# A minibinder for a lipocalin-like protein from Sphingobacterium

The surface in question is a patch of β-strands and neighbouring loops on a lipocalin-like domain-containing protein from Sphingobacterium, with a mix of aromatic, polar and charged side chains. The binder is a helical protein of 73 residues. Structures and binding changes alike come from a computed assessment of each variant's interface, not from measurement.

Target sequence: MHFYTVVMSLNLLISDYSNVQDLLKGKWMSQNPHPIKEINFSDGSFVHLKIESDNKVVGYHWKYRVSKVDQATRNIWINLFNKELFDNSMKNNCGSIKVHFLDSDRIEVLFTDEKNYKYEATVLRKENVPIYR

Starting binder: SDEEEGERLVRKFFKGESSDEEYVRLAIVYKRLVKTVTNPDYLENIKEILNAVLYYMENNEDLRAKAEEVKKL

Predicted structure:
Amino acid sequence: MHFYTVVMSLNLLISDYSNVQDLLKGKWMSQNPHPIKEINFSDGSFVHLKIESDNKVVGYHWKYRVSKVDQATRNIWINLFNKELFDNSMKNNCGSIKVHFLDSDRIEVLFTDEKNYKYEATVLRKENVPIYR
Amino acid sequence: SDEEEGERLVRKFFKGESSDEEYVRLAIVYKRLVKTVTNPDYLENIKEILNAVLYYMENNEDLRAKAEEVKKL
């Protein structure tokens, strides 16, 4: 192969908020025993987070917003919100996720809950998207 | 009313307590509310939640067909 293929670096993609959401989009599956089992980021800035507590897995649906991006270190900080119907304003009390991209298919996450408890860091791998016809 | 039922179902949705039937019902109720609600902040909230519910249903094998039906309403 004698021609150069242009490959866009992961760090360059992280420099843009819209690219960051595209990189996050999809289902990320736990690789180790950990309370966080699954994180699924949607197109609409919602996240479905499966957390195990007391031998029960609960799938929370929260709004997310990227609050900080560090392109050089591949770190992204995400705030989590609950849009409760009684208050049409968004509430920012569901915690936060720090995401570190190990590569395009693996992230290390640090979840801090609404009570400021910091979970141990864990690695998730992006699940291949099924082909829908 | 659709507003009252929607409020009950949305609370379960955010807490992760919804059954499959409740996801479908929430999508239907919010699809109808999108057509009738005039308050812009409330309408924006309804649309965002509806999109999230449909996204979940599309990615759930048992609910995918219902998601397509609701999108057509």
């Amino acid at each position: 192969m004698h021609f150069y293929t242009v490959v866009m670096s992961l760090n360059l993609l992280i420099s843009d908020y819209s690219n960051v959401q595209d990189l996050l989009k999809g289902k990320w599956m736990s690789q180790n025993p950990h309370p966080i089992k699954e994180i699924n980021f949607s197109d609409g800035s919602f996240v479905h987070l499966k957390i195990e507590s007391d031998n029960k897995v609960v799938g929370y649906h929260w709004k997310y917003r990227v609050s900080k991006v560090d392109q050089a270190t591949r770190n992204i900080w995400i705030n989590l919100f609950n849009k409760e119907l009684f208050d049409n304003s968004m509430k920012n009390n569901c915690g936060s996720i720090k995401v570190h991209f190990l590569d395009s298919d693996r992230i290390e996450v640090l979840f801090t809950d609404e009570k400021n408890y910091k979970y141990e860091a864990t690695v998730l791998r992006k699940e291949n998207v099924p082909i829908y016809r | 009313s659709d507003e009252e039922e929607g409020e009950r179902l949305v609370r379960k949705f955010f807490k992760g307590e919804s059954s499959d039937e409740e996801y479908v019902r929430l999508a239907i109720v919010y699809k109808r509310l999108v057509k009738t609600v005039t308050n812009p902040d409330y309408l924006e909230n309804i649309k965002e939640i509806l999109n999230a519910v449909l996204y979940y249903m599309e990615n759930n094998e048992d609910l995918r067909a219902k998601a397509e039906e609701v999108k057509k309403l």

Every mutation is in the binder. Each variant is built on, and compared with, the best design so far, called the baseline.

## Helix 1 and its neighbours

Q: Can the Arg11Glu and Glu48Thr variant out-bind the starting design in the model?

A: No, it falls short and is dropped. Helix 1 swaps a positive charge for a negative one, and helix 3 loses an acid. Neither design has a reliable placement on the target, so contacts cannot explain the difference.

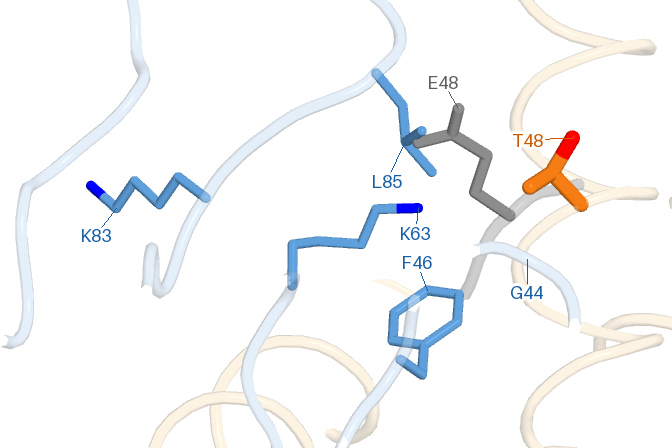
Glu48Thr near target Phe46, Lys63 and Lys83, with the old side chain gray, the new one orange and target residues blue. In every panel, a dashed line is a polar contact in that particular model; the text follows the consensus of the predictions, so the two can differ.

Q: Is the interaction likely to be reinforced by Phe14Gln?

A: Yes, the predicted gain is large, and this becomes the baseline. The binder now has a well-defined pose. Gln14, in helix 1, rests against target His61, Asn82 and Lys83, and hydrogen-bonds to the Lys83 backbone, while its own backbone bonds to that of His61. An amide probably suits this polar spot because it offers hydrogen bonds that a phenyl ring cannot.

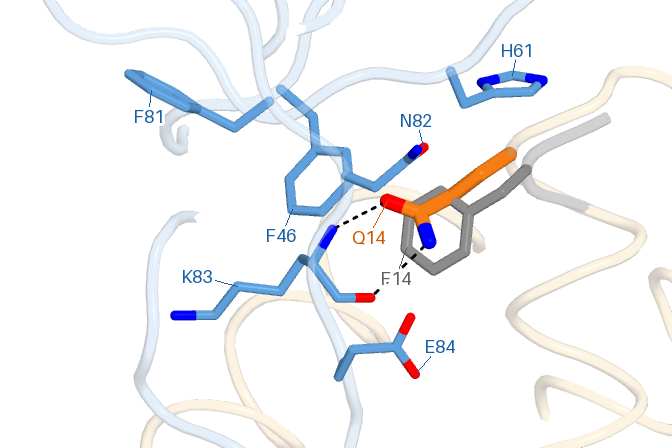
Phe14Gln beside target His61, Asn82 and Lys83.

Q: With Phe13Tyr and Asp41Glu, is predicted binding stronger or weaker?

A: Much weaker, and both are discarded. In the baseline, Phe13 lies against target Phe46 and His61, while Asp41 in helix 3 only grazes target Asn88. The variant has no dependable pose. An added hydroxyl may fit poorly among those rings, though the two mutations cannot be separated.

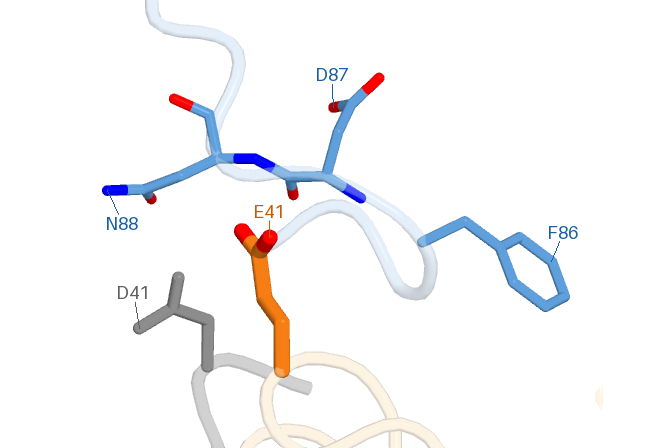
Asp41Glu near target Phe86, Asp87 and Asn88.

Q: Good or bad for modelled binding: Gly16Ile with Tyr23Leu?

A: Very bad, so the baseline stays. Gly16, in a loop, brushes target Val58 and Gly59, and Tyr23 in helix 2 hydrogen-bonds to target His61. The variant's placement is uncertain. Isoleucine may crowd the loop, and leucine cannot make the hydrogen bond; either could matter.

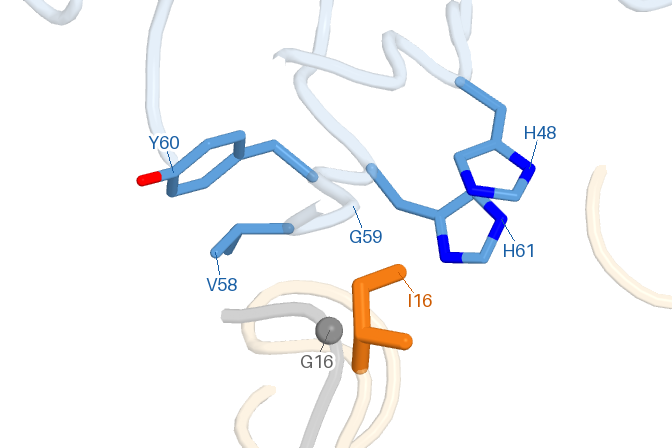
Gly16Ile near target Val58, Gly59 and His61.

## Along helix 3

Q: Do Asp41Lys and Ile46Val improve predicted binding?

A: Yes, and both are carried forward. Lys41 settles against target Asn88, which aspartate hardly reached, although it also brings a like charge near target Lys83. Val46 keeps isoleucine's nonpolar contact with target Leu85. The longer reach of lysine may help, but neither mutation is tested alone.

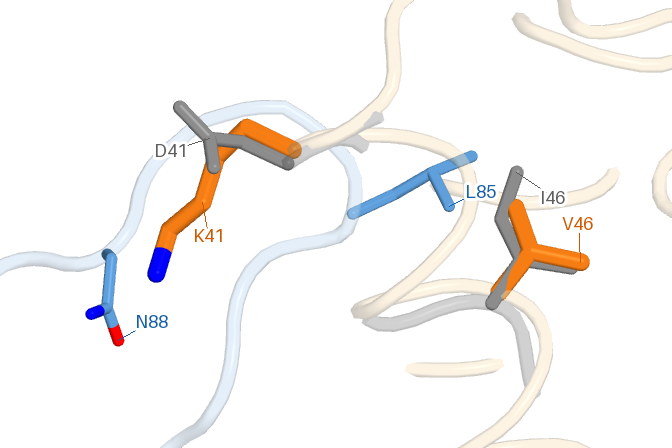
Asp41Lys and Ile46Val beside target Leu85 and Asn88.

Q: Is the Glu3Arg and Tyr55Phe variant expected to out-bind the baseline?

A: No, it does worse and is set aside. Position 3 in helix 1 touches target Phe86 either way. Phe55 still rests on target Ser42 and Asp43, but loses tyrosine's hydrogen bonds to target Asn40 and the Phe41 backbone. Binder Asn51 also loses its bond to Asp43. The missing hydroxyl is a plausible cause.

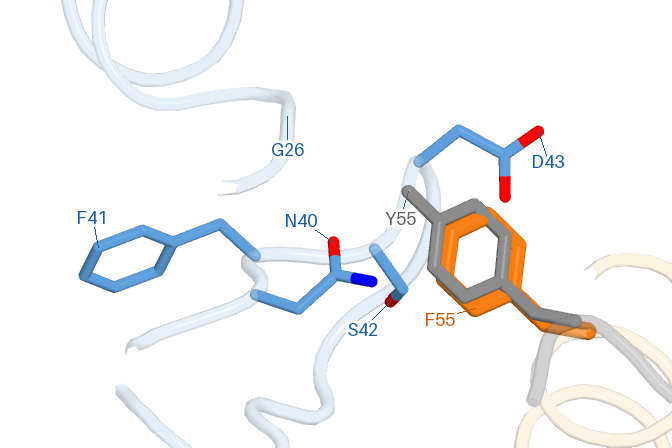
Tyr55Phe beside target Asn40, Phe41, Ser42 and Asp43.

Q: Is Tyr55Ser likely to reinforce the interaction?

A: No, it likely undermines it severely and is not kept. Serine has a hydroxyl but only skims target Ser42 and Asp43. The bonds to target Asn40 and Phe41 disappear, as does binder Asn51's bond to Asp43. The site appears to need the ring too, both to cover the surface and to hold the hydroxyl within reach.

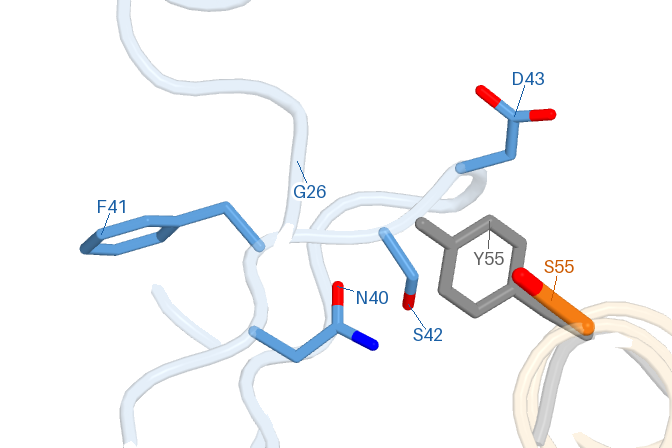
Tyr55Ser beside target Asn40, Phe41, Ser42 and Asp43.

Q: Stronger or weaker: how is the Tyr56Asp variant predicted to bind?

A: Far weaker, leaving the baseline unchanged. Tyr56 lies against target His48 and His61, and with aspartate the model finds no convincing pose. A short, charged side chain presumably cannot replace a broad ring against these histidines.

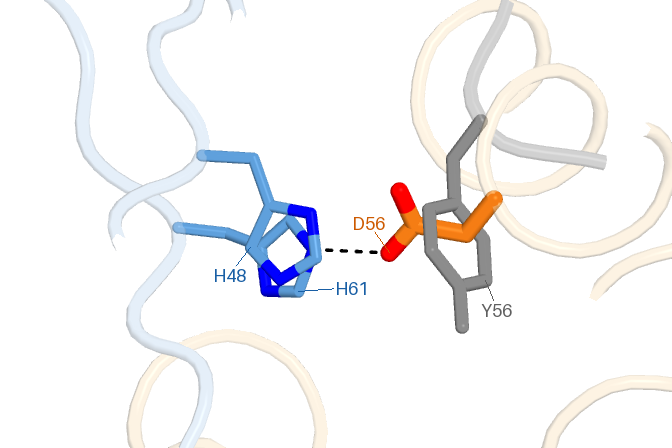
Tyr56Asp beside target His48 and His61.

Q: Are Phe13Trp and Asn45Lys good or bad for predicted binding?

A: Very bad, and neither is retained. Baseline Asn45 hydrogen-bonds to target Lys83 and the Leu85 backbone, while Phe13 meets target Phe46 and His61. The variant has no settled pose. Lysine could repel Lys83, and tryptophan could be too bulky, but their effects are not separable.

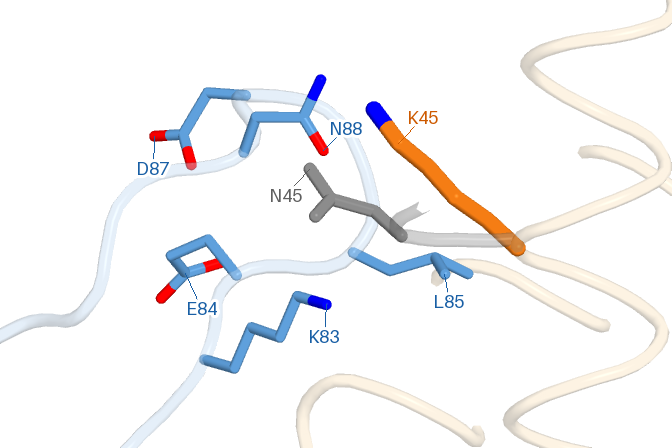
Asn45Lys near target Lys83, Leu85 and Asn88.

## Helices 2 and 3 and the target's loops

Q: Do Tyr30Leu and Glu58Ser improve binding in the model?

A: Yes, and the pair joins the baseline. Leu30 in helix 2 keeps the contact with target Leu85, and Ser58 in helix 3 meets target Tyr132, where glutamate had no lasting partner. Binder Val10 and Asn45 now also pack against Leu85, and Asn45 bonds to the target Glu84 backbone. Binder Glu7 leaves Leu85, and Tyr55 loses its bond to target Phe41. Smaller side chains may allow a closer fit, though the credit belongs to the pair.

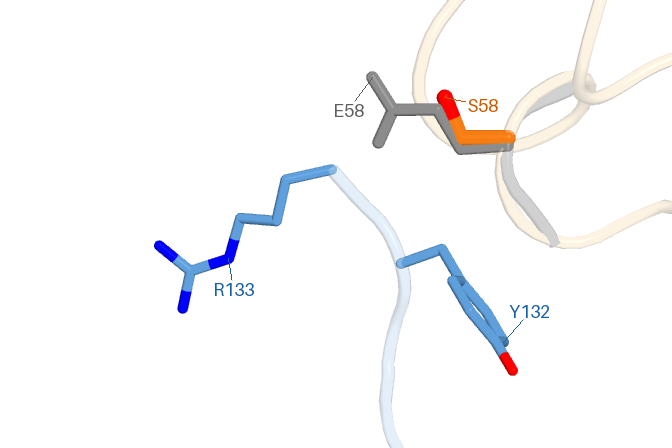
Glu58Ser beside target Tyr132 and Arg133.

Q: Can the Ile49Phe and Asn51His variant out-bind the baseline in the prediction?

A: No, it ties and is not adopted. In helix 3, Phe49 covers the same target residues as isoleucine, Phe46, Lys83 and Leu85, and His51 preserves the hydrogen bond to target Asp43. Binder Asn45 trades a bond to the target Glu84 backbone for one to that of Asp87, while binder Phe13 and Gln14 lose some packing. The substitutes seem to do the same jobs with no net benefit.

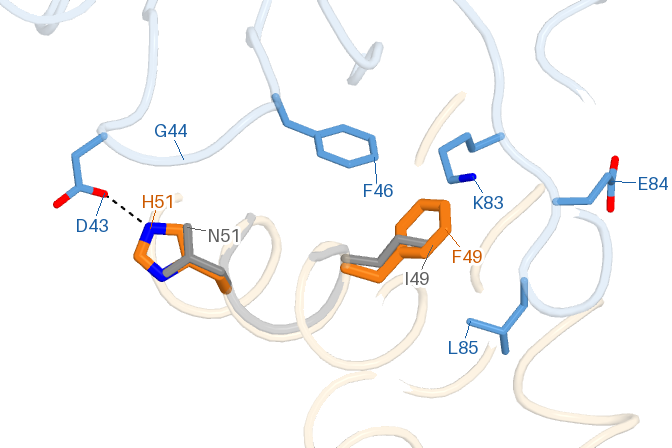
Ile49Phe and Asn51His near target Asp43, Phe46, Lys83 and Leu85.

Q: Is the interaction likely to be reinforced by Tyr23Phe and Leu33Phe?

A: No, it is likely much undermined, and both are dropped. The binder takes a different pose. Position 23 gives up its hydrogen bond to target His61 and only brushes target Ile14. Position 33 moves from the fringe of target Leu85 and Phe86 onto target Phe3, Tyr4 and Val7. Losing a hydroxyl while adding an aromatic ring to helix 2 may draw the binder toward this other hydrophobic patch.

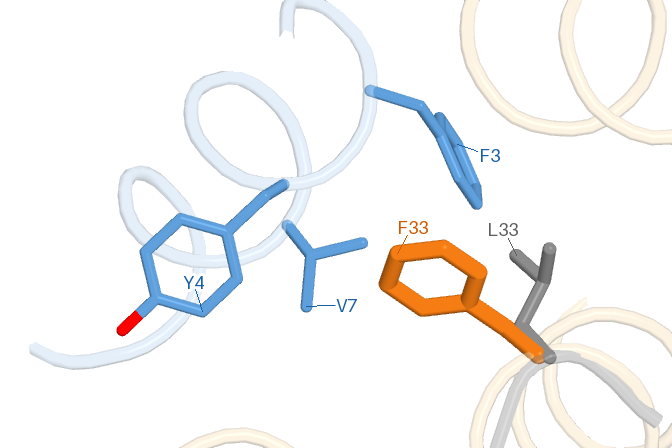
Leu33Phe near target Phe3, Tyr4 and Val7, with the old binder laid onto the new pose.

Q: Do Glu3Arg and Glu61Pro make predicted binding stronger or weaker?

A: Neither; it is about equal, and the baseline stands. Position 3 again touches target Phe86 with either charge, and binder position 61, in a loop, has no persistent target contact. Binder Ser58 and Arg64 leave target Tyr132 without evident cost. This tie suggests that Tyr55Phe caused the earlier decline seen alongside Glu3Arg.

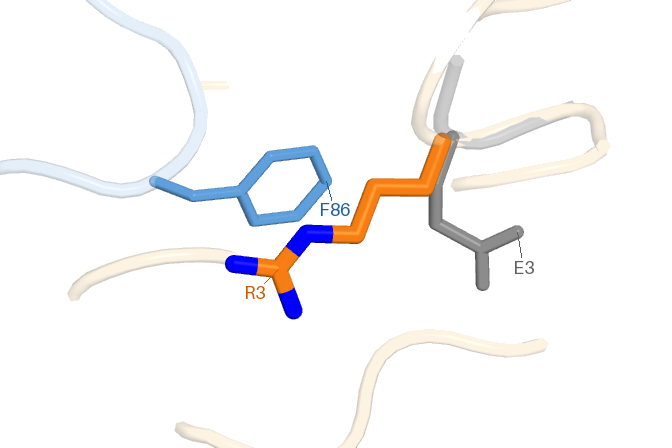
Glu3Arg beside target Phe86.

## The His61 strand and its surroundings

Q: Good or bad for computed binding: Gln14Asn with Glu68Val?

A: Neither, and they are not carried forward. Asn14 keeps the hydrogen bonds to the backbones of target His61 and Lys83, but packs only against Asn82. Binder Tyr23 gains packing on His61. In helix 4, Val68 loses a faint contact with target Arg133. Either amide seems adequate at position 14.

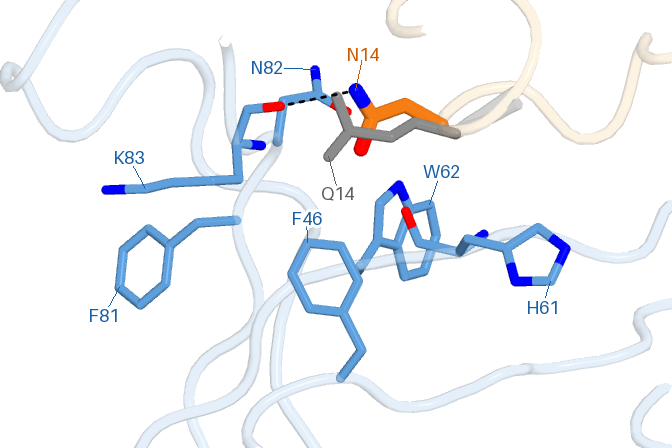
Gln14Asn beside target His61, Asn82 and Lys83.

Q: Does Phe13Leu improve predicted binding?

A: No, it makes it far worse and is discarded. Leucine still touches target His61 but no longer reaches Phe46. Neighbouring Gln14 loses its packing on target His61 and Lys83, and its backbone bond shifts from His61 to Trp62. Hydrophobicity alone appears insufficient: the phenyl ring probably fills this space and helps position Gln14.

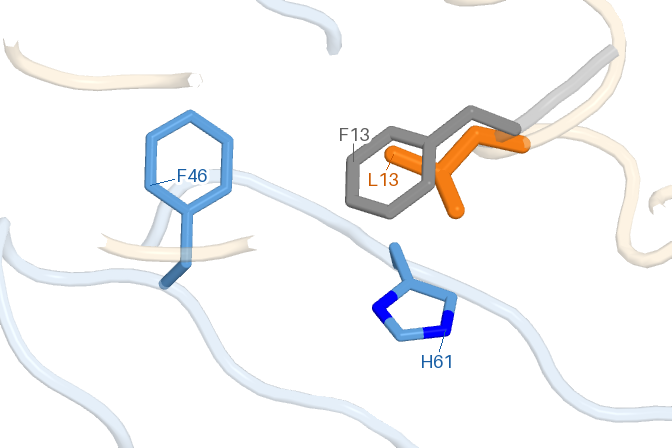
Phe13Leu beside target Phe46 and His61.

Q: Is the Leu33Thr and Tyr55Gly variant predicted to out-bind the baseline?

A: No, it falls far short and is left behind. Thr33 rests on target Phe86, but glycine gives up Tyr55's hydrogen bond to target Asn40 and its packing on Ser42, Asp43 and Ile131. Binder Phe13 and Gln14 also lose contacts. Given the serine result, losing tyrosine is the likelier cause.

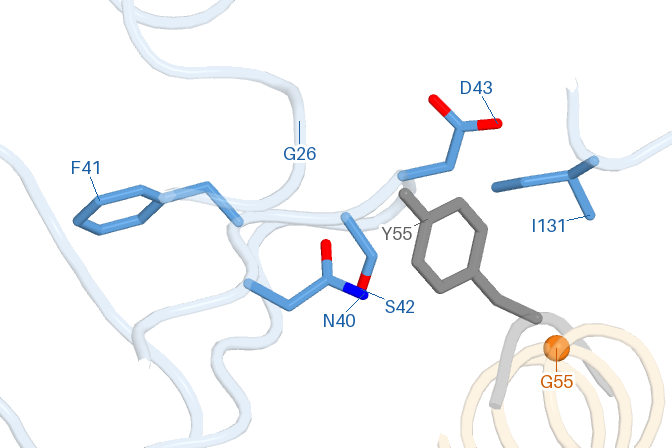
Tyr55Gly near target Asn40, Ser42, Asp43 and Ile131.

Q: Are Glu7Phe and Glu48Gln likely to reinforce the interaction?

A: No, they likely undermine it, so the baseline holds. Phe7 in helix 1 leaves target Phe86 and only grazes Glu84 and Leu85. Neutral Gln48 loses glutamate's salt bridge with target Lys63 and hydrogen bond to Ser45. Binder Asn51 and Tyr55 also lose hold of target Asp43. The lost charge is a plausible contributor, though it is not isolated.

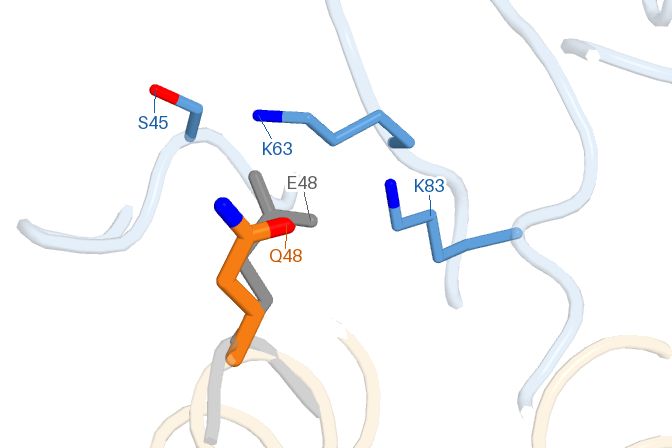
Glu48Gln near target Ser45, Lys63 and Lys83.

## The whole interface

The best design carries Phe14Gln, Tyr30Leu, Asp41Lys, Ile46Val and Glu58Ser. It has a confidently modelled interface and is predicted to bind far better than the starting design.

Final binder: SDEEEGERLVRKFQKGESSDEEYVRLAIVLKRLVKTVTNPKYLENVKEILNAVLYYMSNNEDLRAKAEEVKKL

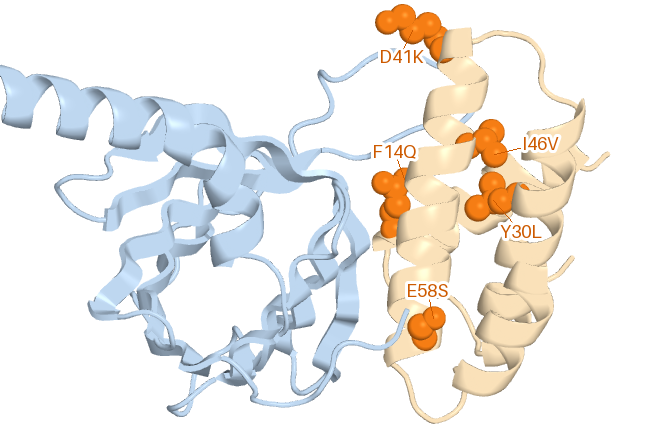
The final complex, with the target pale blue, the binder pale orange and side chains that differ from the start as orange spheres.

The predictions favor an amide at binder position 14, bonding to the target's Lys83 backbone, next to phenylalanine at 13, against target Phe46 and His61. They favor tyrosine at 55, with its ring on target Ser42 and Asp43 and its hydroxyl reaching Asn40, and at 56, against target His48 and His61.

Evidence from paired mutations is less direct. It supports binder Tyr23 bonding to target His61, Asn45 bonding along the target's Lys83 loop, and Glu48 pairing with target Lys63. Nonpolar side chains at binder positions 30, 46 and 49 suit target Leu85, while positions 3 and 51 appear tolerant.

The predictions argue against phenylalanine at 14, shrinking the aromatics at 13, 55 or 56, and, more tentatively, enlarging Phe13, removing the hydroxyls at 23 and 55, or neutralizing Glu48.